# Fitting a minibinder to a PTS EIIB domain

The surface covered by this binder is a patch of helix and neighbouring loops on a PTS EIIB type-2 domain-containing protein from Bacilli. It combines small polar residues, hydrophobic side chains and charges of both signs. The binder is a 92-residue minibinder.

Target sequence: MNILTVCGMGSGSSLILKMNVDEILEAEGRDAEVEACDIGSVGAHSADLILATRDFKDPLEEYSVDKIFLGNVVDKVAIKKELDKYFEGKGN

Starting binder sequence: SLRKRRYRYQALVAVEILRNDARKMRKGDRSKEVLKDIDEAFQFLRQVASEITSRLAKFIKKEEKKFLADIDKADEILDDIEKTFNKAVDNN

Structure prediction before any mutation:
């Protein structure tokens, strides 16, 4: 499974989000690859799931990939809740 | 040992984000995006520091008061670093 964390051009937010997601997935024993990129590079990646902040809802609308929008990239509790909800819905 | 390597890596990435943002501010970029990026990086560093001190406290129960004081000191150090960083970029 390929997960893409997305931020604005030149921003570190997707790297922070990637590091938090990596830690959550490792703790849960899930085998998924996480890659960080900026909004301009999304089309160059193949992904099953995109994580981003709500600021990117409109720019990401053109991609048919599953999406989770977060309020805060440093809030591991909220990120974990959204990831757990997603994986329960997929049976993963 | 592996957990120590992860915390070190996380801190180094956050510091690199801050270095990149400092360069942007020196060039005059004081956008909301750059300021948000700086705030997120410091919040992430506080999260890492809190996890380190919390885990140390679990292993040294008799020294709990000392470790709680160390958490408070870490917060003060991060506040001082943030203030020094802001002064340094404001002078350019």
């Amino acid at each position: 499974m390929n997960i893409l964390t997305v931020c604005g051009m030149g921003s570190g937010s997707s790297l922070i989000l990637k590091m938090n997601v990596d830690e959550i997935l490792e703790a849960e024993g899930r085998d998924a690859e996480v890659e960080a990129c900026d909004i301009g590079s999304v089309g160059a990646h193949s992904a099953d799931l995109i994580l981003a902040t709500r600021d990117f809802k409109d720019p990401l609308e053109e991609y048919s990939v599953d999406k989770i929008f977060l309020g805060n990239v440093v809030d591991k509790v909220a990120i974990k809740k959204e990831l757990d909800k997603y994986f329960e819905g997929k049976g993963n | 040992s592996l957990r120590k390597r992860r915390y070190r890596y996380q801190a180094l990435v956050a510091v690199e984000i801050l270095r990149n943002d400092a360069r942007k501010m020196r060039k005059g970029d004081r956008s909301k995006e750059v300021l948000k990026d700086i705030d997120e990086a410091f919040q992430f560093l506080r999260q890492v520091a809190s996890e380190i001190t919390s885990r140390l406290a679990k292993f040294i129960k008799k020294e709990e008061k000392k470790f709680l004081a160390d958490i408070d000191k870490a917060d003060e150090i991060l506040d001082d670093i943030e203030k020094t960083f802001n002064k340094a970029v404001d002078n350019n």

On the target, a loop carrying Met9, Gly10 and Ser11 leads into a helical stretch that presents Gly12, Ser13, Leu15, Ile16, Met19, Asn20, Glu23 and Glu26. Loop residues Asp55, Val73 and Val74 and helical Lys76 complete the site.

All structures and changes in binding here are computed, not measured. Each candidate is made from the baseline, meaning the best design so far, and mutations always belong to the binder.

## 1. p.Lys24Arg + p.Glu40Asp

The p.Lys24Arg + p.Glu40Asp candidate is predicted to bind about as tightly as the baseline. Both mutations preserve charge, positive on binder helix 1 and negative on helix 2. Neither this candidate nor the starting design can be placed reliably on the target, so there are no contacts to compare. The starting design remains the baseline.

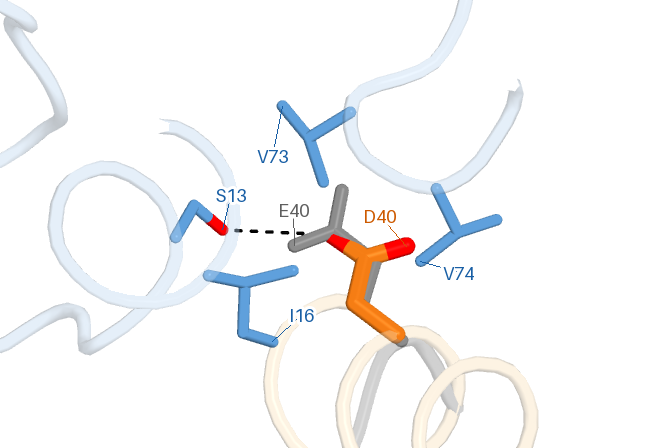
The p.Glu40Asp site, with the old side chain in gray, the new one in orange, and target Ser13, Ile16, Val73 and Val74 in blue. Here and below, any dashes link polar atoms that lie close in one sampled model; only those that persist from model to model count as bonds in the text.

## 2. p.Glu40Val + p.Phe44Met

For p.Glu40Val + p.Phe44Met, predicted binding is weaker than the baseline's. Helix 2 trades an acid for a branched hydrophobic residue and an aromatic ring for a flexible chain. The binder's placement stays uncertain, leaving the loss unexplained, and the pair is dropped.

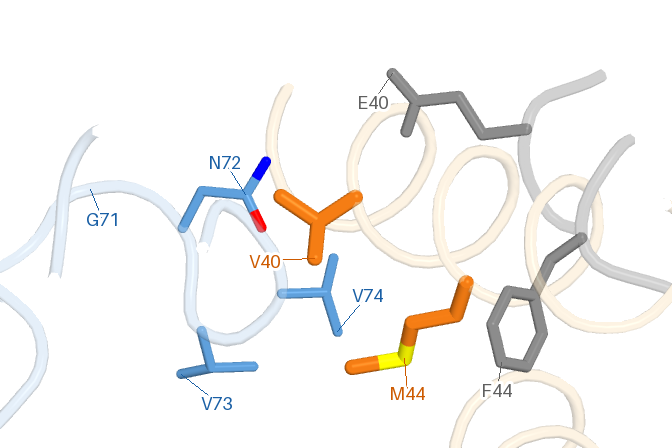
The p.Glu40Val + p.Phe44Met sites near target Gly71, Asn72, Val73 and Val74, with the old binder laid onto the new pose.

## 3. p.Asp37Lys + p.Glu51Trp

With p.Asp37Lys + p.Glu51Trp, computed binding worsens. One acid on helix 2 becomes a base and another a bulky aromatic residue. Without a dependable model of the complex, neither can be singled out, and neither is kept.

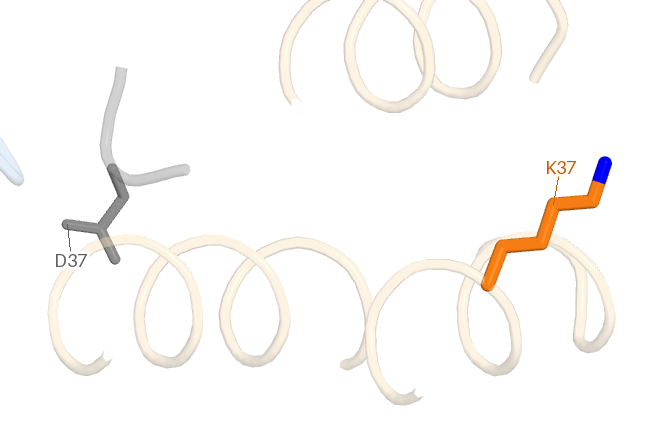
The p.Asp37Lys site, with the old binder laid onto the new pose and no target residue near enough to draw.

## 4. p.Arg6Met + p.Ile17Val

Against the target, p.Arg6Met + p.Ile17Val is predicted to perform worse than the baseline. Helix 1 loses a positive charge and a little hydrophobic bulk. No trustworthy contacts connect these changes to the result, and the baseline stands.

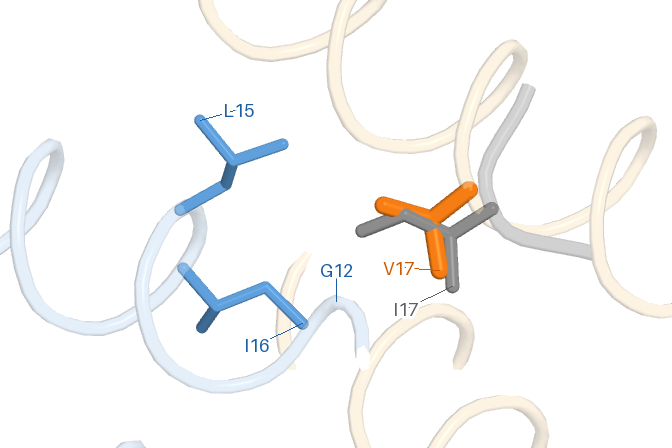
The p.Ile17Val site with target Gly12, Leu15 and Ile16.

## 5. p.Arg6Tyr + p.Asp37Thr

Grafting p.Arg6Tyr + p.Asp37Thr onto the baseline loosens its predicted grip. Helices 1 and 2 each give up a charge for a neutral side chain bearing a hydroxyl. How the binder sits is still unresolved, and both mutations are discarded.

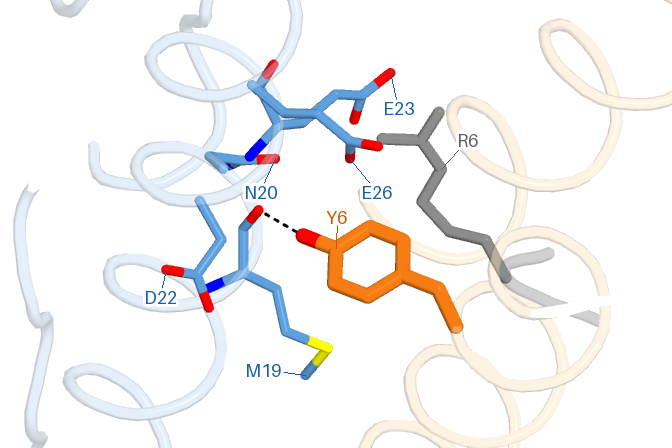
The p.Arg6Tyr site with target Met19, Asn20, Asp22, Glu23 and Glu26.

## 6. p.Val13Glu + p.Gln43Leu

The p.Val13Glu + p.Gln43Leu candidate is expected to bind less tightly than the baseline. A hydrophobic position on helix 1 becomes charged, while a polar one on helix 2 becomes hydrophobic. The structure is too uncertain to supply a reason, and the baseline is unchanged.

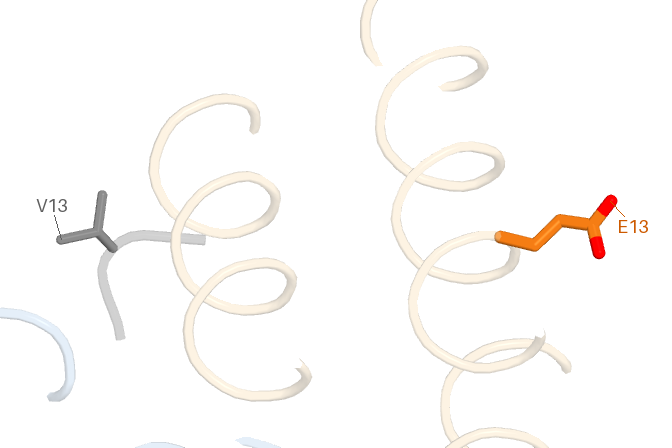
The p.Val13Glu site, with the old binder superimposed on the new pose and no target residue within drawing range.

## 7. p.Val13Ile + p.Ala41Leu

For p.Val13Ile + p.Ala41Leu, modelled binding is weaker than the baseline's. Both mutations enlarge hydrophobic side chains, one on helix 1 and one on helix 2. Crowding is conceivable, but there is no settled interface in which to check it. Neither is retained.

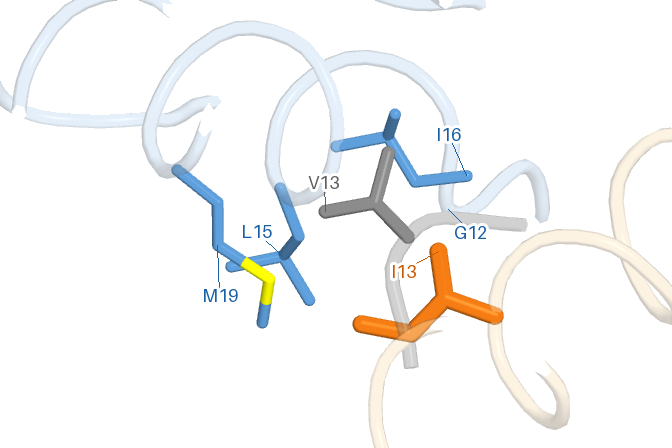
The p.Val13Ile site near target Gly12, Leu15, Ile16 and Met19, with the old binder laid onto the new pose.

## 8. p.Val13Thr + p.Glu33Met

With p.Val13Thr + p.Glu33Met, predicted binding improves, and this candidate becomes the baseline. The binder now takes a well-defined position: Thr13 on helix 1 rests against target Met19, and Met33 on helix 2 against target Ser11.

Threonine keeps valine's branched shape and a methyl group suited to meeting methionine. Met33 replaces a charge with a flexible, nonpolar chain. Either could help, and their contributions cannot be separated.

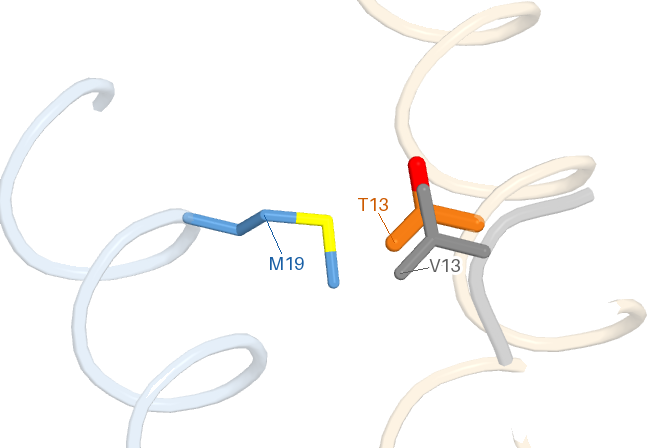
The p.Val13Thr site with target Met19.

## 9. p.Lys24Gln + p.Asp37Asn

Against the target, p.Lys24Gln + p.Asp37Asn is predicted to perform far worse than the baseline. Beforehand, binder Lys24 hydrogen-bonds to the backbone of target Gly10, while binder Asp37 lies against target Ser11 and hydrogen-bonds to it and to the Gly12 backbone. Afterwards, no reliable placement remains.

A carboxylate is a good acceptor for hydroxyls and backbone NH groups near the start of a helix, so neutral asparagine may be a poor substitute. Losing the lysine could also contribute. The pair is rejected.

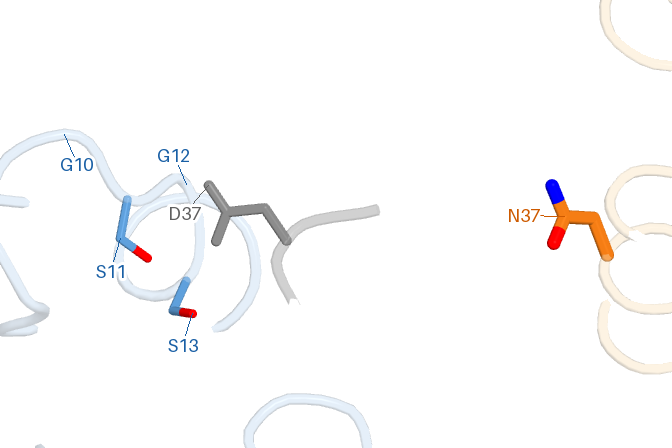
The p.Asp37Asn site near target Gly10, Ser11, Gly12 and Ser13, with the candidate laid onto the earlier pose.

## 10. p.Arg6Leu + p.Phe44Leu

Introducing p.Arg6Leu + p.Phe44Leu greatly loosens the predicted grip. In the baseline, binder Arg6 leans on target Glu23 and forms a salt bridge with Glu26, and binder Phe44 covers target Ile16, Met19 and Asn20. Leucine offers neither the charge nor the broad ring, which may be why the candidate has no clear binding position. The baseline stays.

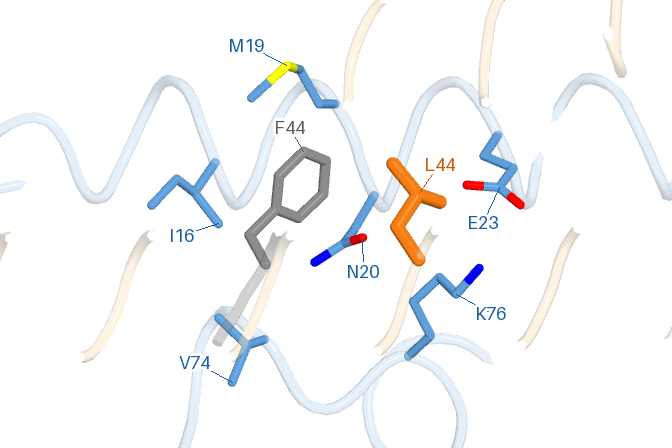
The p.Phe44Leu site near target Ile16, Met19 and Asn20, with the candidate superimposed on the earlier pose.

## 11. p.Met33Glu + p.Glu40Asp

The p.Met33Glu + p.Glu40Asp candidate is predicted to bind less tightly than the baseline and is set aside. Back as glutamate, binder residue 33 leaves target Ser11 and finds no consistent partner. Binder Glu40 hydrogen-bonds to target Ser13 and touches Val73 and Val74, whereas Asp40 keeps only Val73. Aspartate, a methylene shorter, probably lacks the reach, though either mutation may account for the decline.

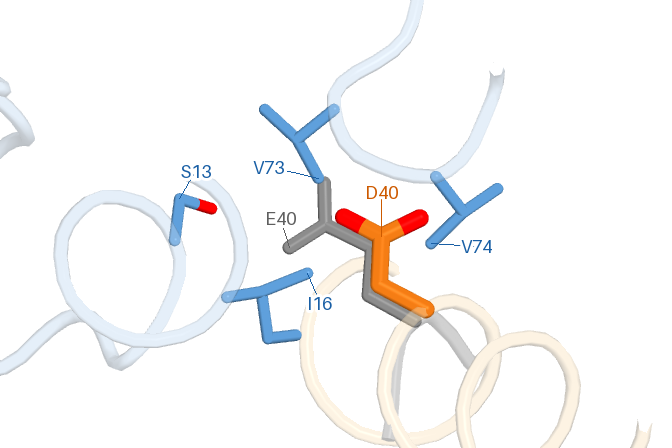
The p.Glu40Asp site with target Ser13, Ile16, Val73 and Val74.

## 12. p.Asp37Gln + p.Gln47Lys

For p.Asp37Gln + p.Gln47Lys, computed binding is far weaker than the baseline's. A longer, neutral side chain replaces the aspartate that bonds to target Ser11 and Gly12. On helix 2, binder Gln47 hydrogen-bonds to target Asn20 and lies against Lys76, so a lysine here may meet repulsion. These remain inferences because the new complex is poorly defined. Neither mutation is kept.

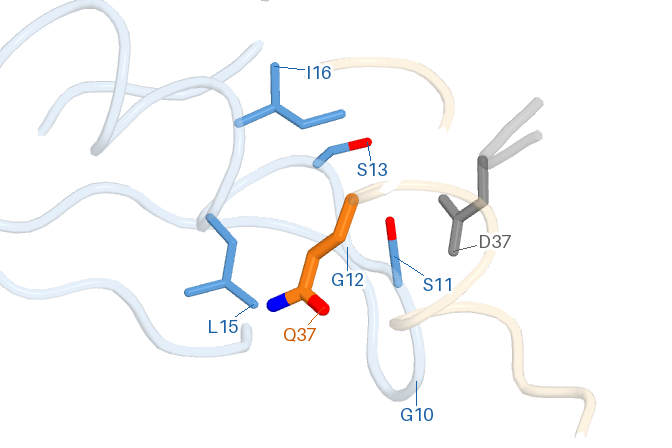
The p.Asp37Gln site near target Gly10, Ser11, Gly12 and Ser13, with the candidate laid onto the earlier pose.

## 13. p.Glu40Asp + p.Phe44Ile

With p.Glu40Asp + p.Phe44Ile, predicted binding worsens sharply, and the baseline stands. The mutations sit a turn apart on helix 2. One shortens the acid that reaches target Ser13, and the other removes the ring spanning target Ile16, Met19 and Asn20. The binder loses its definite placement. As in candidate 10, hydrophobicity alone may be insufficient at position 44, although that change is not isolated.

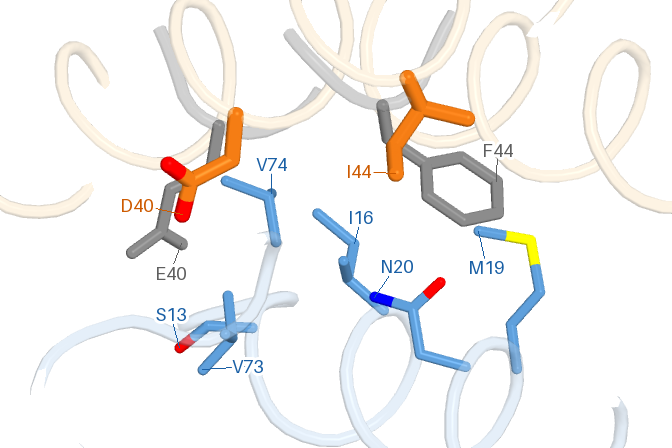
The p.Glu40Asp + p.Phe44Ile sites with target Ser13, Ile16, Met19, Asn20, Val73 and Val74.

## 14. p.Met33Asp + p.Ala41Ile

Against the target, p.Met33Asp + p.Ala41Ile is expected to perform far worse than the baseline. A short acid replaces the methionine resting on target Ser11. Binder Ala41 only grazes target Ile16, and the larger isoleucine may not fit there. The candidate yields no dependable contacts to confirm either explanation, and it is dropped.

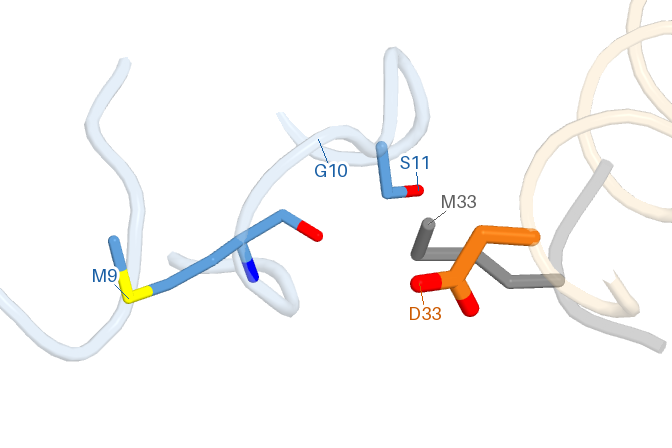
The p.Met33Asp site with target Met9, Gly10 and Ser11.

## 15. p.Thr13Ile + p.Gln43Trp

Grafting p.Thr13Ile + p.Gln43Trp onto the baseline greatly weakens its modelled grip. Binder Thr13 sits against target Met19 and binder Gln43 against target Val74, but with both enlarged, the binding position becomes uncertain. A hydrophobic neighbour does not guarantee room for more bulk, and Ile13 also features in the weaker candidate 7. The pair is discarded.

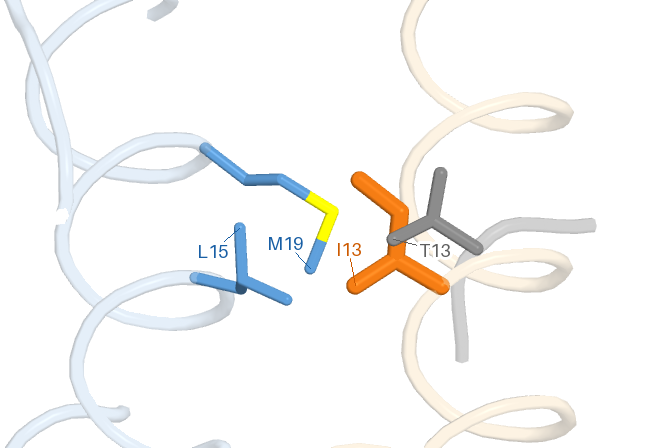
The p.Thr13Ile site with target Leu15 and Met19.

## 16. p.Ala14Val + p.Glu51Lys

The p.Ala14Val + p.Glu51Lys candidate is predicted to bind far more tightly and becomes the baseline. On helix 2, Glu51 forms a salt bridge with target Lys76 but lies near the like charge of target Glu23. Lys51 reverses this arrangement, bridging to Glu23 while sitting near Lys76. On helix 1, Val14 brushes target Met19, where alanine makes no lasting contact. Binder Met33 loses its contact with target Ser11.

Glu23 may be the more useful charge partner, and valine may subtly adjust packing. Since a like-charge pairing persists and the mutations arrive together, the contacts only partly explain so large a gain.

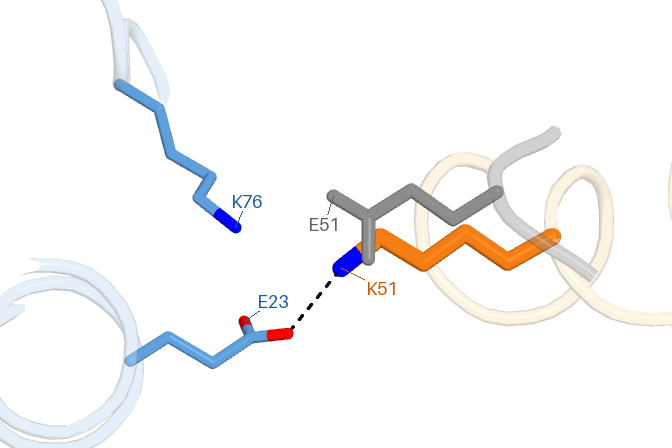
The p.Glu51Lys site with target Glu23 and Lys76.

## 17. p.Lys24Glu + p.Ala41Ser

For p.Lys24Glu + p.Ala41Ser, predicted binding is on par with the baseline, which is retained. Binder residue 24 loses its hydrogen bond to the target Gly10 backbone, and binder Ile17 no longer rests on target Ile16. Ser41, small like alanine, still skims Ile16.

The Lys24 bond therefore looks dispensable here. That points toward Asn37 as the likelier problem in candidate 9, although the baseline and the replacement at position 24 both differ.

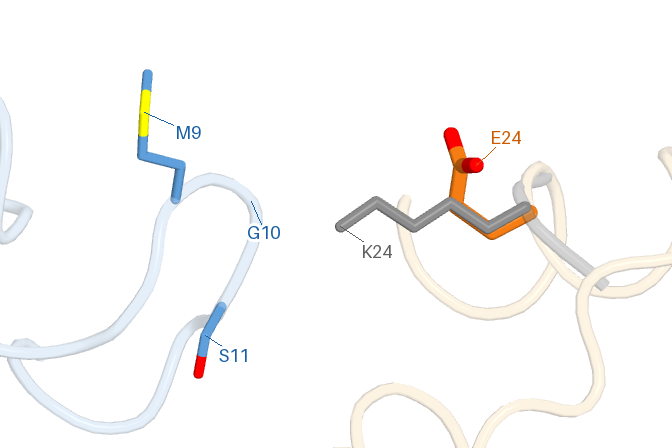
The p.Lys24Glu site with target Met9, Gly10 and Ser11.

## 18. p.Arg6Leu + p.Gln10Arg

With p.Arg6Leu + p.Gln10Arg, computed binding worsens, and neither is carried forward. Binder Leu6 gives up arginine's packing against target Glu23 and its salt bridge to Glu26, which it now only brushes. Binder residue 10 meets target Met19 as either glutamine or arginine. The lost Arg6 interactions are the more visible explanation, and a positive charge one turn along helix 1 apparently does not replace them.

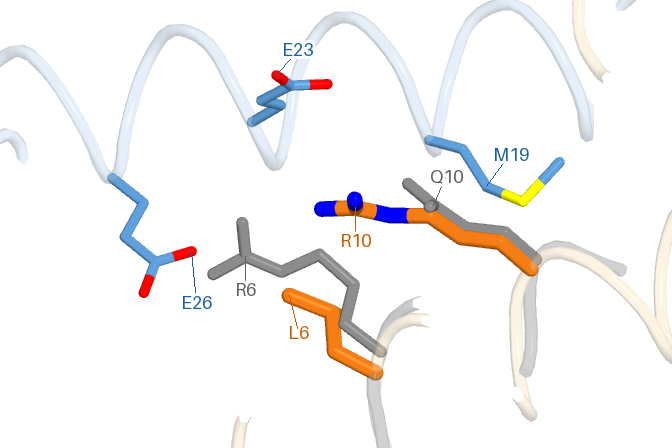
The p.Arg6Leu + p.Gln10Arg sites with target Met19, Glu23 and Glu26.

## 19. p.Tyr9Leu + p.Gln43Trp

Against the target, p.Tyr9Leu + p.Gln43Trp is predicted to perform worse, so the baseline stays. On helix 1, Tyr9 lies against target Met19, but Leu9 has no stable contact. Trp43 touches target Val74, as glutamine does. Nearby, binder Glu40 gains packing against Val74, while binder Gln47 loses its hydrogen bond to that residue's backbone. The added packing seems not to repay the missing ring contact and hydrogen bond.

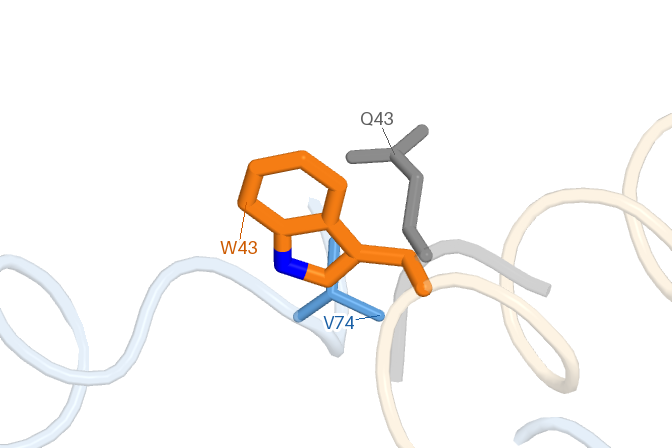
The p.Gln43Trp site with target Val74.

## The resulting design

The best design overall is candidate 16, which carries p.Val13Thr + p.Ala14Val + p.Glu33Met + p.Glu51Lys relative to the start. It is predicted to bind far better than the starting design, with a confidently modelled interface.

Final binder sequence: SLRKRRYRYQALTVVEILRNDARKMRKGDRSKMVLKDIDEAFQFLRQVASKITSRLAKFIKKEEKKFLADIDKADEILDDIEKTFNKAVDNN

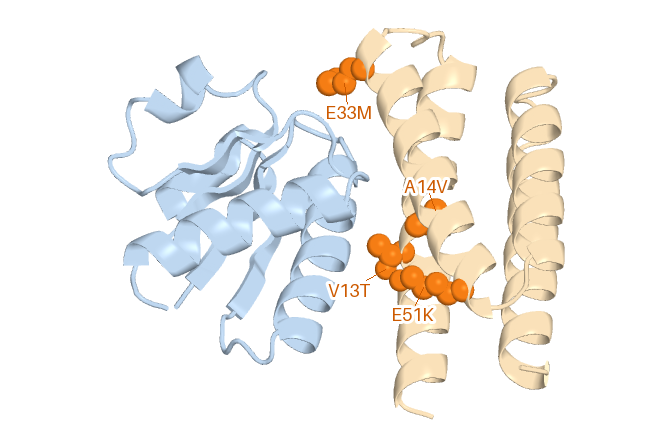
The whole final complex, with the target in pale blue, the binder in pale orange and side chains that differ from the start as orange spheres.

## What this target wants from a binder

The predictions favor two helices that cover target Leu15, Ile16 and Met19. Binder Tyr9, Gln10 and Thr13 gather around Met19, Ile17 covers Gly12, Leu15 and Ile16, and Phe44 spans Ile16, Met19 and Asn20. Rings appear preferable at positions 9 and 44, threonine at 13 and a small residue at 41.

Around this centre, they favor polar side chains of suitable length: binder Asp37 for target Ser11 and the Gly12 backbone, Glu40 for Ser13, and Gln43 and Gln47 beside Val74. Positive residues at binder positions 6 and 51 pair with target Glu26 and Glu23, respectively. Val14 and Met33 accompany the gains but make little or no final contact, and position 24 seems tolerant.

The predictions disfavor replacing Asp37 or Arg6, shortening Glu40 in an established interface, exchanging the rings for aliphatic chains, putting lysine at 47, and adding bulk at 13, 41 or 43. Because every candidate changes two residues, each preference for a single position remains an inference.